User: The target is acyl carrier protein from Desulfovibrio: MSVDIKALQQALKDAGIAPANGGEWLADVPLLRQGLDSIDFPAFIALLEDRFKVSISDAEMMRLRTLNDFAAFLDGKAG
The starting binder is a nanobody, numbered sequentially: QVQLVESGGGLVQPGGSLRLSCAASGIPIGILGAGWYRQAPGKQRELVARSISESRTDYADSVKGRFTISRDNDKSTVYLQMNSLKPEDTAVYYCNILFMDLATKDQGASWGQGTQVTVSS

Here is the predicted structure of the unmutated complex.
Amino acid sequence: MSVDIKALQQALKDAGIAPANGGEWLADVPLLRQGLDSIDFPAFIALLEDRFKVSISDAEMMRLRTLNDFAAFLDGKAG
Amino acid sequence: QVQLVESGGGLVQPGGSLRLSCAASGIPIGILGAGWYRQAPGKQRELVARSISESRTDYADSVKGRFTISRDNDKSTVYLQMNSLKPEDTAVYYCNILFMDLATKDQGASWGQGTQVTVSS
Repeated sequence: MSVDIKALQQALKDAGIAPANGGEWLADVPLLRQGLDSIDFPAFIALLEDRFKVSISDAEMMRLRTLNDFAAFLDGKAG
Repeated sequence: QVQLVESGGGLVQPGGSLRLSCAASGIPIGILGAGWYRQAPGKQRELVARSISESRTDYADSVKGRFTISRDNDKSTVYLQMNSLKPEDTAVYYCNILFMDLATKDQGASWGQGTQVTVSS
């Protein structure tokens, strides 16, 4: 089962986090370059850990830049 | 390049307290996450405390209730408050900071050189 980008966009919306452009989060652009700040990034990590019942290590977190990265990572963590 | 300077270590009696500090410098950063690790002679390095966000902290079982990780984002500094220290806490303590470069928005990580904590009567 693949993780849907729409689900990740919704998780950001549920957390009250909006992209700098006022539209939708682009799937191929690093979140930190779209307006996610240093407070919201770790909050998003924690939200994903809770929602998807996974643990995200520091090394893994540092490789996760785009929503596509997060989706692929979450698909791999299903095991 | 981000440089980390640890301080606050030293010699303390059992039951005493120490506050370790880890200050980042070099470039303007936002702290994404932080951790304290320790390594005693002849042992593997172990996680002591990790903070991803203010609501998401993890502690080694051996330090729960005694140690508290915290941070001051305005000073780019991470702290470890160590209370009720025991001889078993003797180790070199290392900080690790995961950061966002505020100019480039790139992610990075840095480690300190370590600070010695010795708990002995």

Expert: Every structure and binding outcome here is computed, not measured.

User: Binder L32 rests against target S38 and F41, while G108 grazes target M62. Does L32Y with G108Y enhance predicted binding?

Expert: No, it reduces it sharply, leaving no reliable pose. Either tyrosine may be too bulky.

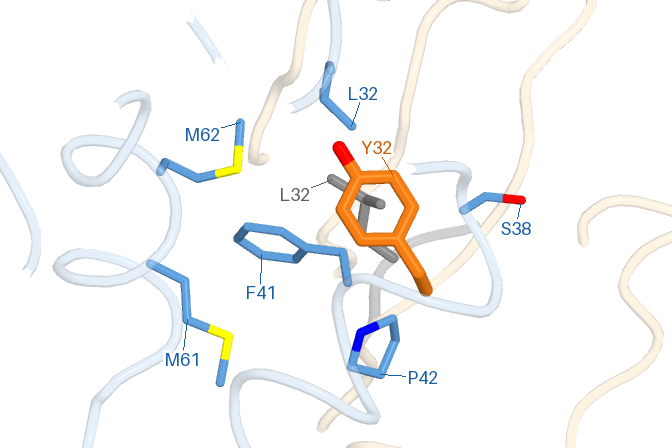
L32Y near target S38 and F41, with the old side chain gray, the new one orange and target residues blue. Each close-up shows one of several predicted models, with close polar atoms joined by dashes; a bond that most other predictions lack is treated as absent in the text.

User: I31 brushes target S38; R56 contacts target A46 and forms a salt bridge with E49. Should I31N with R56Y outperform the running best?

Expert: No, it is predicted to underperform badly, with no dependable pose. Losing the charge pair is a plausible cause.

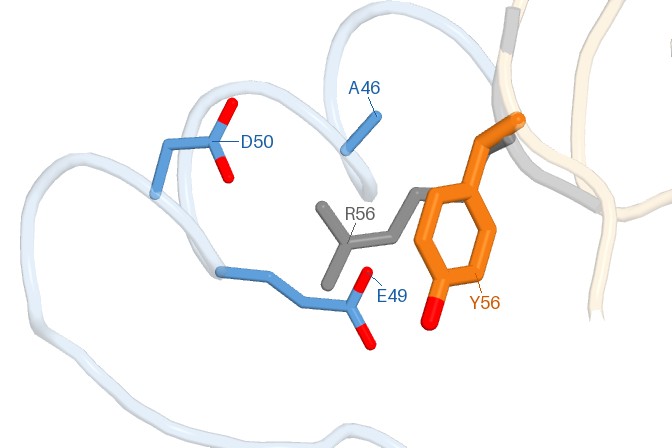
R56Y overlaid on the earlier pose, near target A46, E49 and D50.

User: I52 lies against target P42, I45 and M61, and K105 against target L32 and R33. How do I52L and K105R affect the bound state?

Expert: It is predicted to be stabilised, making this the running best. L52 and R105 keep those contacts, and R105 adds hydrogen bonds to the backbone of target L32 and L36. These may outweigh binder S53 leaving target P42 and binder M100 leaving target D37.

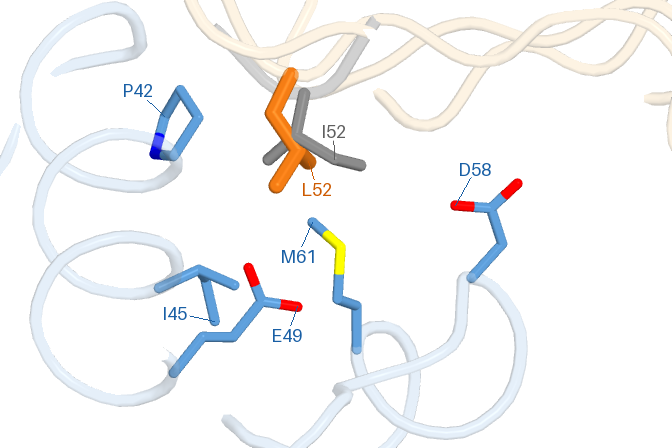
I52L beside target P42, I45 and M61.

User: Given those contacts at L52 and R105, is L52M with R105G going to bind worse?

Expert: Yes, far worse in the prediction, with no convincing pose. Glycine cannot supply arginine's side-chain hydrogen bonds, though methionine may share the blame.

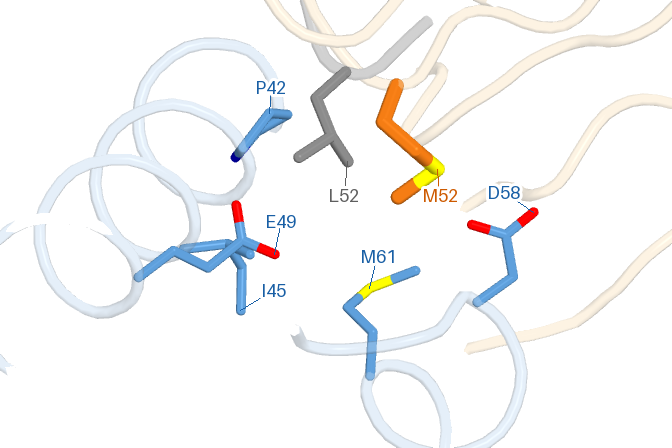
L52M near target P42, I45 and M61.

User: Binder L32 meets target S38 and F41; N96 skims target D58. Does L32F with N96K enhance predicted binding?

Expert: No, it falls steeply, and the pose is uncertain. Lysine could in principle pair with aspartate, but either new side chain may crowd the interface.

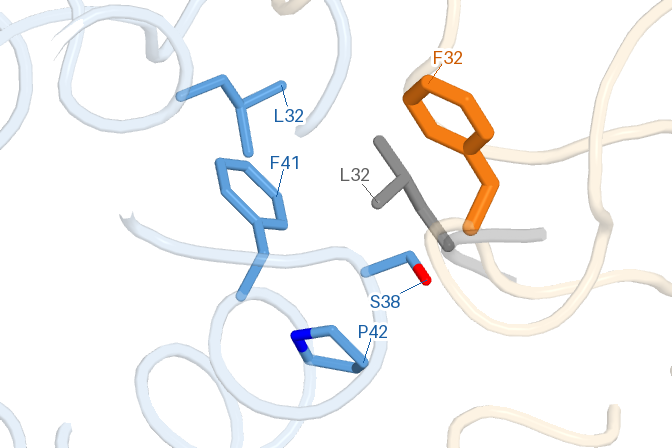
L32F overlaid on the earlier pose, near target S38 and F41.

User: Should L32Y, at that same spot, outperform the running best when paired with A109M, where alanine grazes target M62?

Expert: No, it is predicted to do much worse, without a settled pose. An aromatic ring at binder position 32 looks increasingly suspect, though it never appears alone.

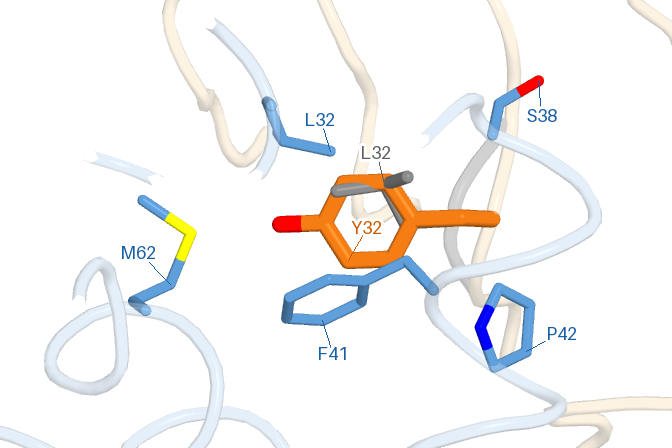
L32Y near target S38, F41 and P42.

User: R56 now touches target A46 and pairs with E49 and D50; T104 brushes target R33. How do R56F and T104V affect the bound state?

Expert: It is greatly destabilised in the model, with no trustworthy pose. Phenylalanine offers the acidic residues no counter-charge, which may explain it.

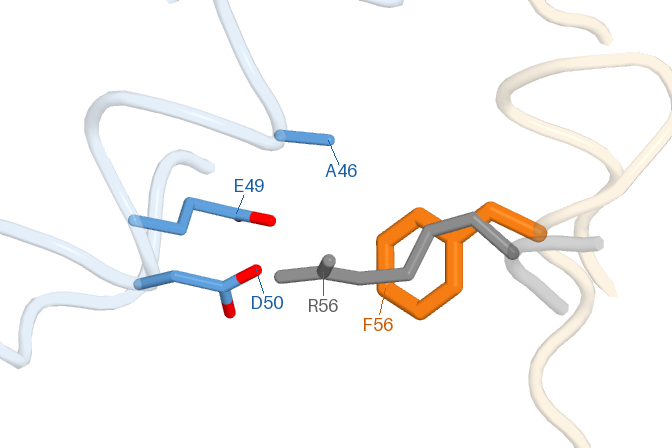
R56F overlaid on the earlier pose, near target E49 and D50.

User: R56 has those salt bridges, N96 skims target D58, and R105 bonds to the target backbone. Will R56T, N96G and R105L together bind worse?

Expert: Yes, much worse by prediction, and no clear pose emerges. Removing both arginines probably costs polar anchors at separate sites.

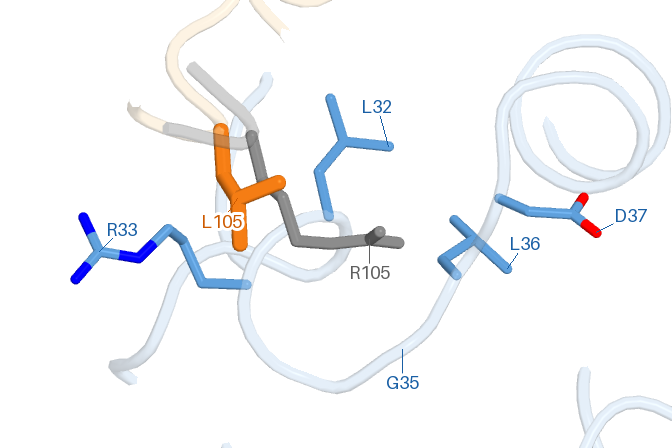
R105L overlaid on the earlier pose, near target L32, R33 and L36.

User: R50 pairs with target D58. Q107 contacts target L32 and F41 and hydrogen-bonds to M61's backbone. Does R50N with Q107G enhance predicted binding?

Expert: No, it drops heavily, with no reliable pose. Asparagine lacks the charge and glycine the reach, and either could matter.

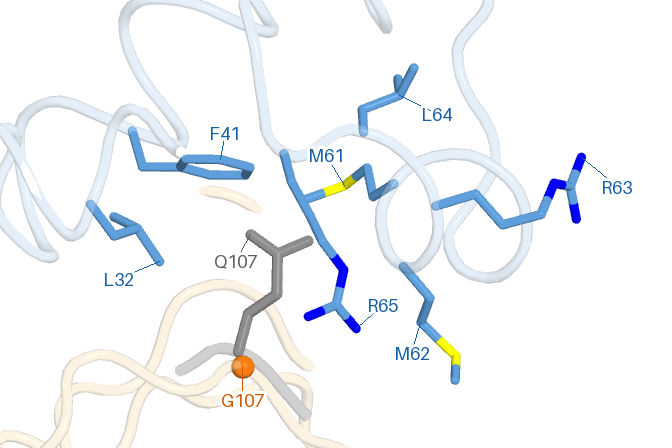
Q107G overlaid on the earlier pose, near target L32, F41 and M61.

User: G33 has no lasting target contact, and N96 only skims target D58. Should G33Y with N96V outperform the running best?

Expert: Yes, it is predicted to, and takes its place. Y33 settles against target D58 and M61, while V96 remains marginal. Binder Y37 also reaches D58, and R50 gives up its salt bridge there. The new ring probably fills unused space.

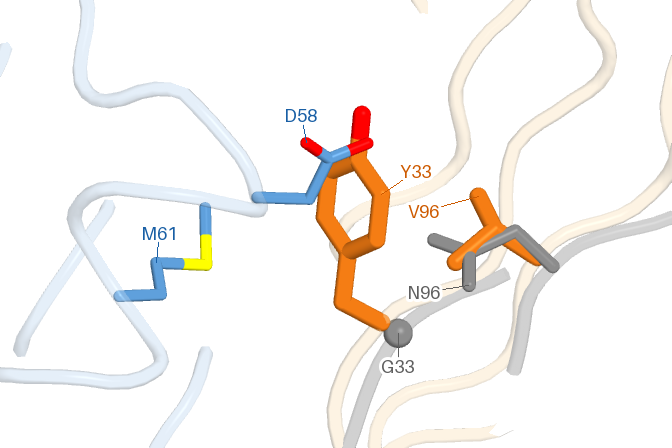
G33Y and N96V beside target D58 and M61.

User: R50 now pairs with target E49 and bonds to I56's backbone; binder L32 still meets target S38 and F41. How do L32G and R50F affect the bound state?

Expert: It is predicted to be severely destabilised, with no dependable pose. Glycine presumably leaves a gap, and phenylalanine can make neither polar interaction.

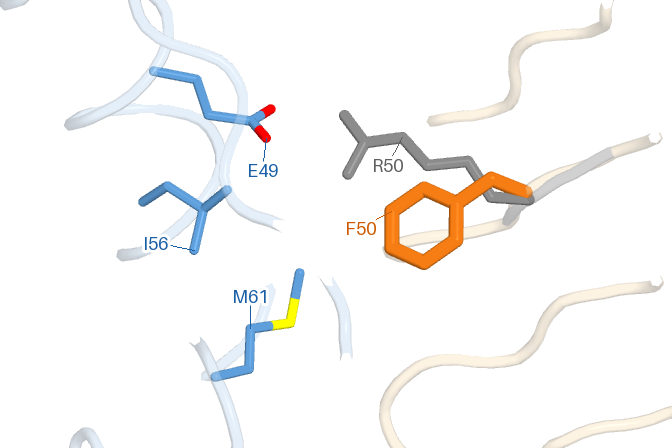
R50F overlaid on the earlier pose, near target E49 and I56.

User: Binder L32 is unchanged, L52 covers target P42, I45, A46 and M61, and Q107 touches target L32 and bonds to M61's backbone. Will L32M, L52I and Q107W together bind worse?

Expert: Yes, far worse in the model. M32 adds target L32, and W107 spreads over target L32, F41, M61, L64 and R65, but the backbone bond goes. I52 loses target A46 and M61, and both R56 and R105 lose some packing. Broader contact apparently cannot compensate.

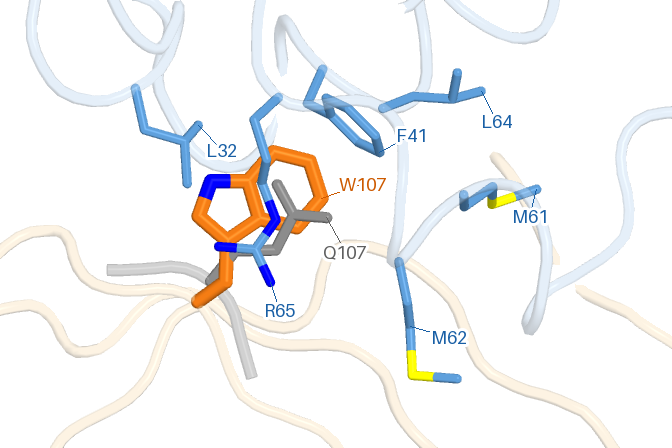
Q107W among target L32, F41, M61, L64 and R65.

User: S53, F99 and G108 currently make no steady target contact. Do S53T, F99Y and G108Y enhance predicted binding?

Expert: Yes, and this becomes the running best. T53 rests on target P42, perhaps helped by its extra methyl group. Y108 grazes target M62, and Y99 makes no stable contact. Tolerance of Y108 here points to L32Y as the first mutant's problem.

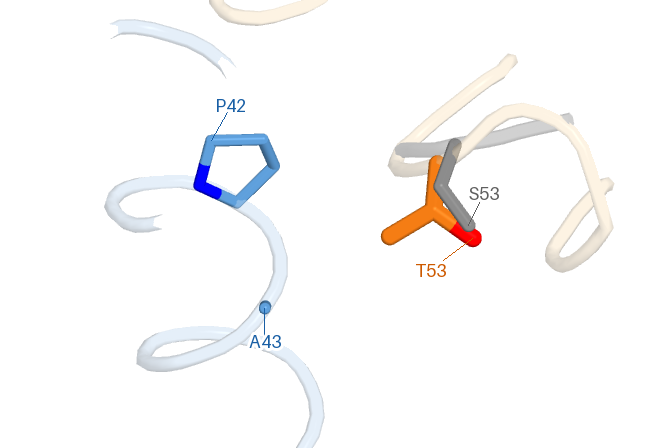
S53T beside target P42 and A43.

User: Y33 contacts target M61 and now hydrogen-bonds to D58, R105 bonds to the backbone of target L32 and L36, and Y108 grazes target M62. Should Y33M, R105G and Y108G outperform the running best?

Expert: No, they are predicted to underperform greatly. M33 keeps the packing without the hydrogen bond, G105 hardly reaches the target, and G108 loses touch. Binder M100 gains target D37 and S38, seemingly too little to replace the bonds.

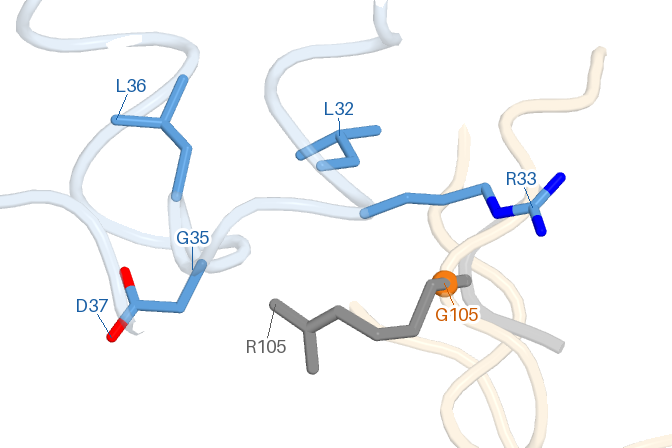
R105G near target L32, R33 and L36.

User: How do Y33M and R105G, at those same hydrogen-bonding positions, affect the bound state if Y108 stays?

Expert: It is again strongly destabilised in the prediction, so the drop does not require Y108G. The same hydrogen bonds vanish, though the two mutations' shares remain unresolved.

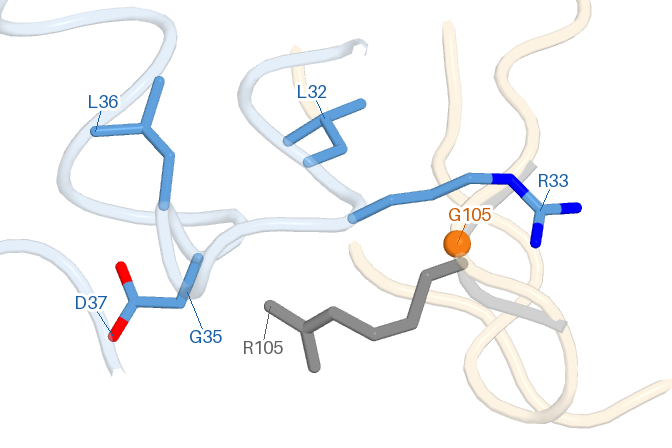
R105G beside target L32, R33 and L36.

User: M100 touches target L32; Q107 contacts target L32 and R65 and bonds to M61's backbone. Will M100L with Q107Y bind worse?

Expert: Yes, much worse by prediction. L100 keeps its contact. Y107 adds target F41 and M62 but loses the backbone bond, as tryptophan did. R105 loses its bond to target L36, R56 leaves target A46, and binder D106 switches from target R33 to R65. The ring may disturb the loop's fit.

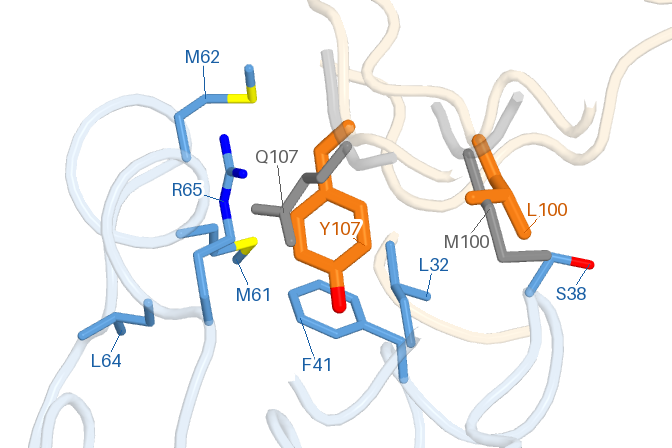
Q107Y and M100L near target L32, F41, M62 and R65.

User: I31 brushes target S38, and L52 covers target P42, I45, A46 and M61. Does I31L with L52V enhance predicted binding?

Expert: No, it is essentially unaltered, so the running best stays. L31 remains peripheral, and V52 retains only target I45 and A46. A smaller hydrophobic side chain apparently suffices.

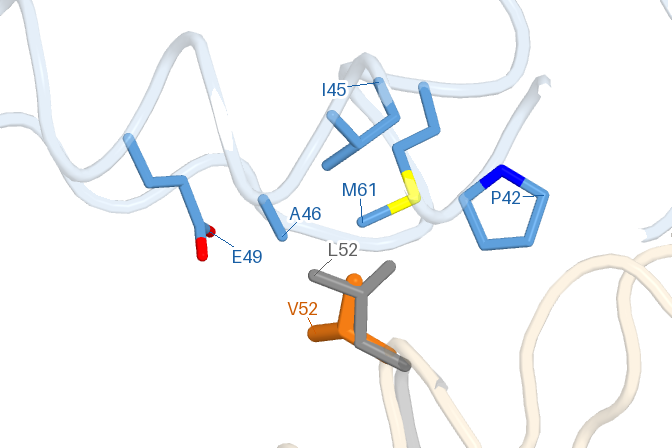
L52V near target I45 and A46.

User: Y33 bonds to target D58, and R105 and Q107 to the target backbone. Should Y33H, R105T and Q107S outperform the running best?

Expert: No, they are predicted to fall far short, with no convincing pose. All remain polar, but may be too short to reach those partners.

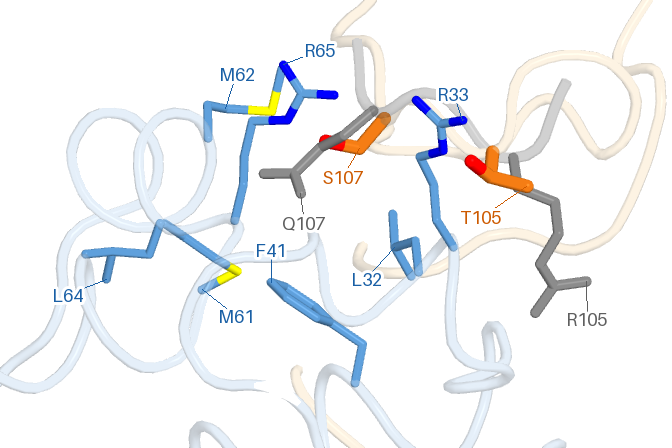
R105T and Q107S near target L32, R33 and M61.

User: Y33 sits against target D58 and M61, and L52 on the patch around target I45. How do Y33D and L52N affect the bound state?

Expert: It is heavily destabilised in the model, without a clear pose. Aspartate probably repels D58, and asparagine suits a nonpolar patch poorly.

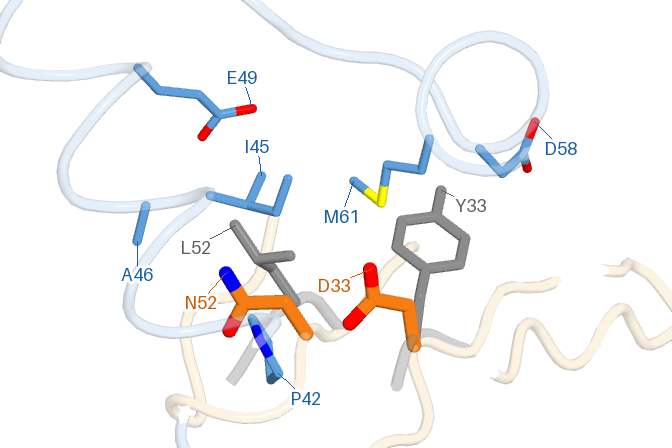
L52N and Y33D overlaid on the earlier pose, near target I45, D58 and M61.

User: Which design is best overall?

Expert: The one carrying G33Y, I52L, S53T, N96V, F99Y, K105R and G108Y. It has a confidently modelled interface and is predicted to bind far better than the start: QVQLVESGGGLVQPGGSLRLSCAASGIPIGILYAGWYRQAPGKQRELVARSLTESRTDYADSVKGRFTISRDNDKSTVYLQMNSLKPEDTAVYYCVILYMDLATRDQYASWGQGTQVTVSS

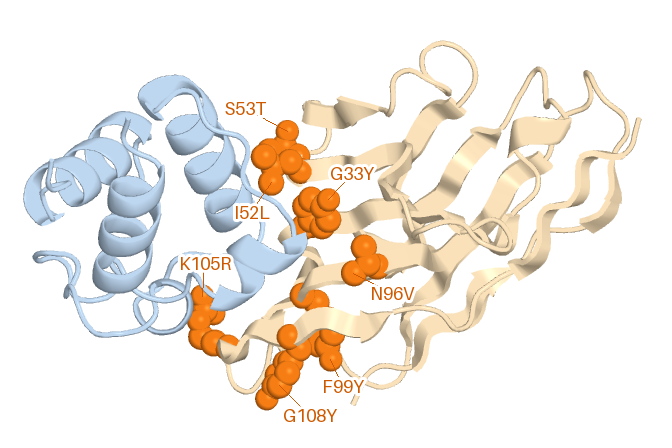
The final complex, with the target pale blue, the binder pale orange and changed side chains as orange spheres.

User: What does this target want from a binder?

Expert: The predictions favor nonpolar packing supported by long-reaching polar side chains, although mutations always came in groups, so individual roles are inferred.

For packing, they favor binder L32 against target S38 and F41, leucine or valine at 52 over target I45 and A46, and T53 on target P42. Binder L98, never varied, covers target M61 and M62.

For polar contacts, they favor binder Y33 and Y37 at target D58, R50 and R56 facing target E49 and D50, and D106 beside target R33. Binder R105 and Q107 supply hydrogen bonds to the target backbone.

They disfavor aromatics or glycine at binder position 32, rings or short side chains at 107, an acid at 33 combined with a polar residue at 52, and replacing the arginines at 50, 56 or 105 with uncharged residues.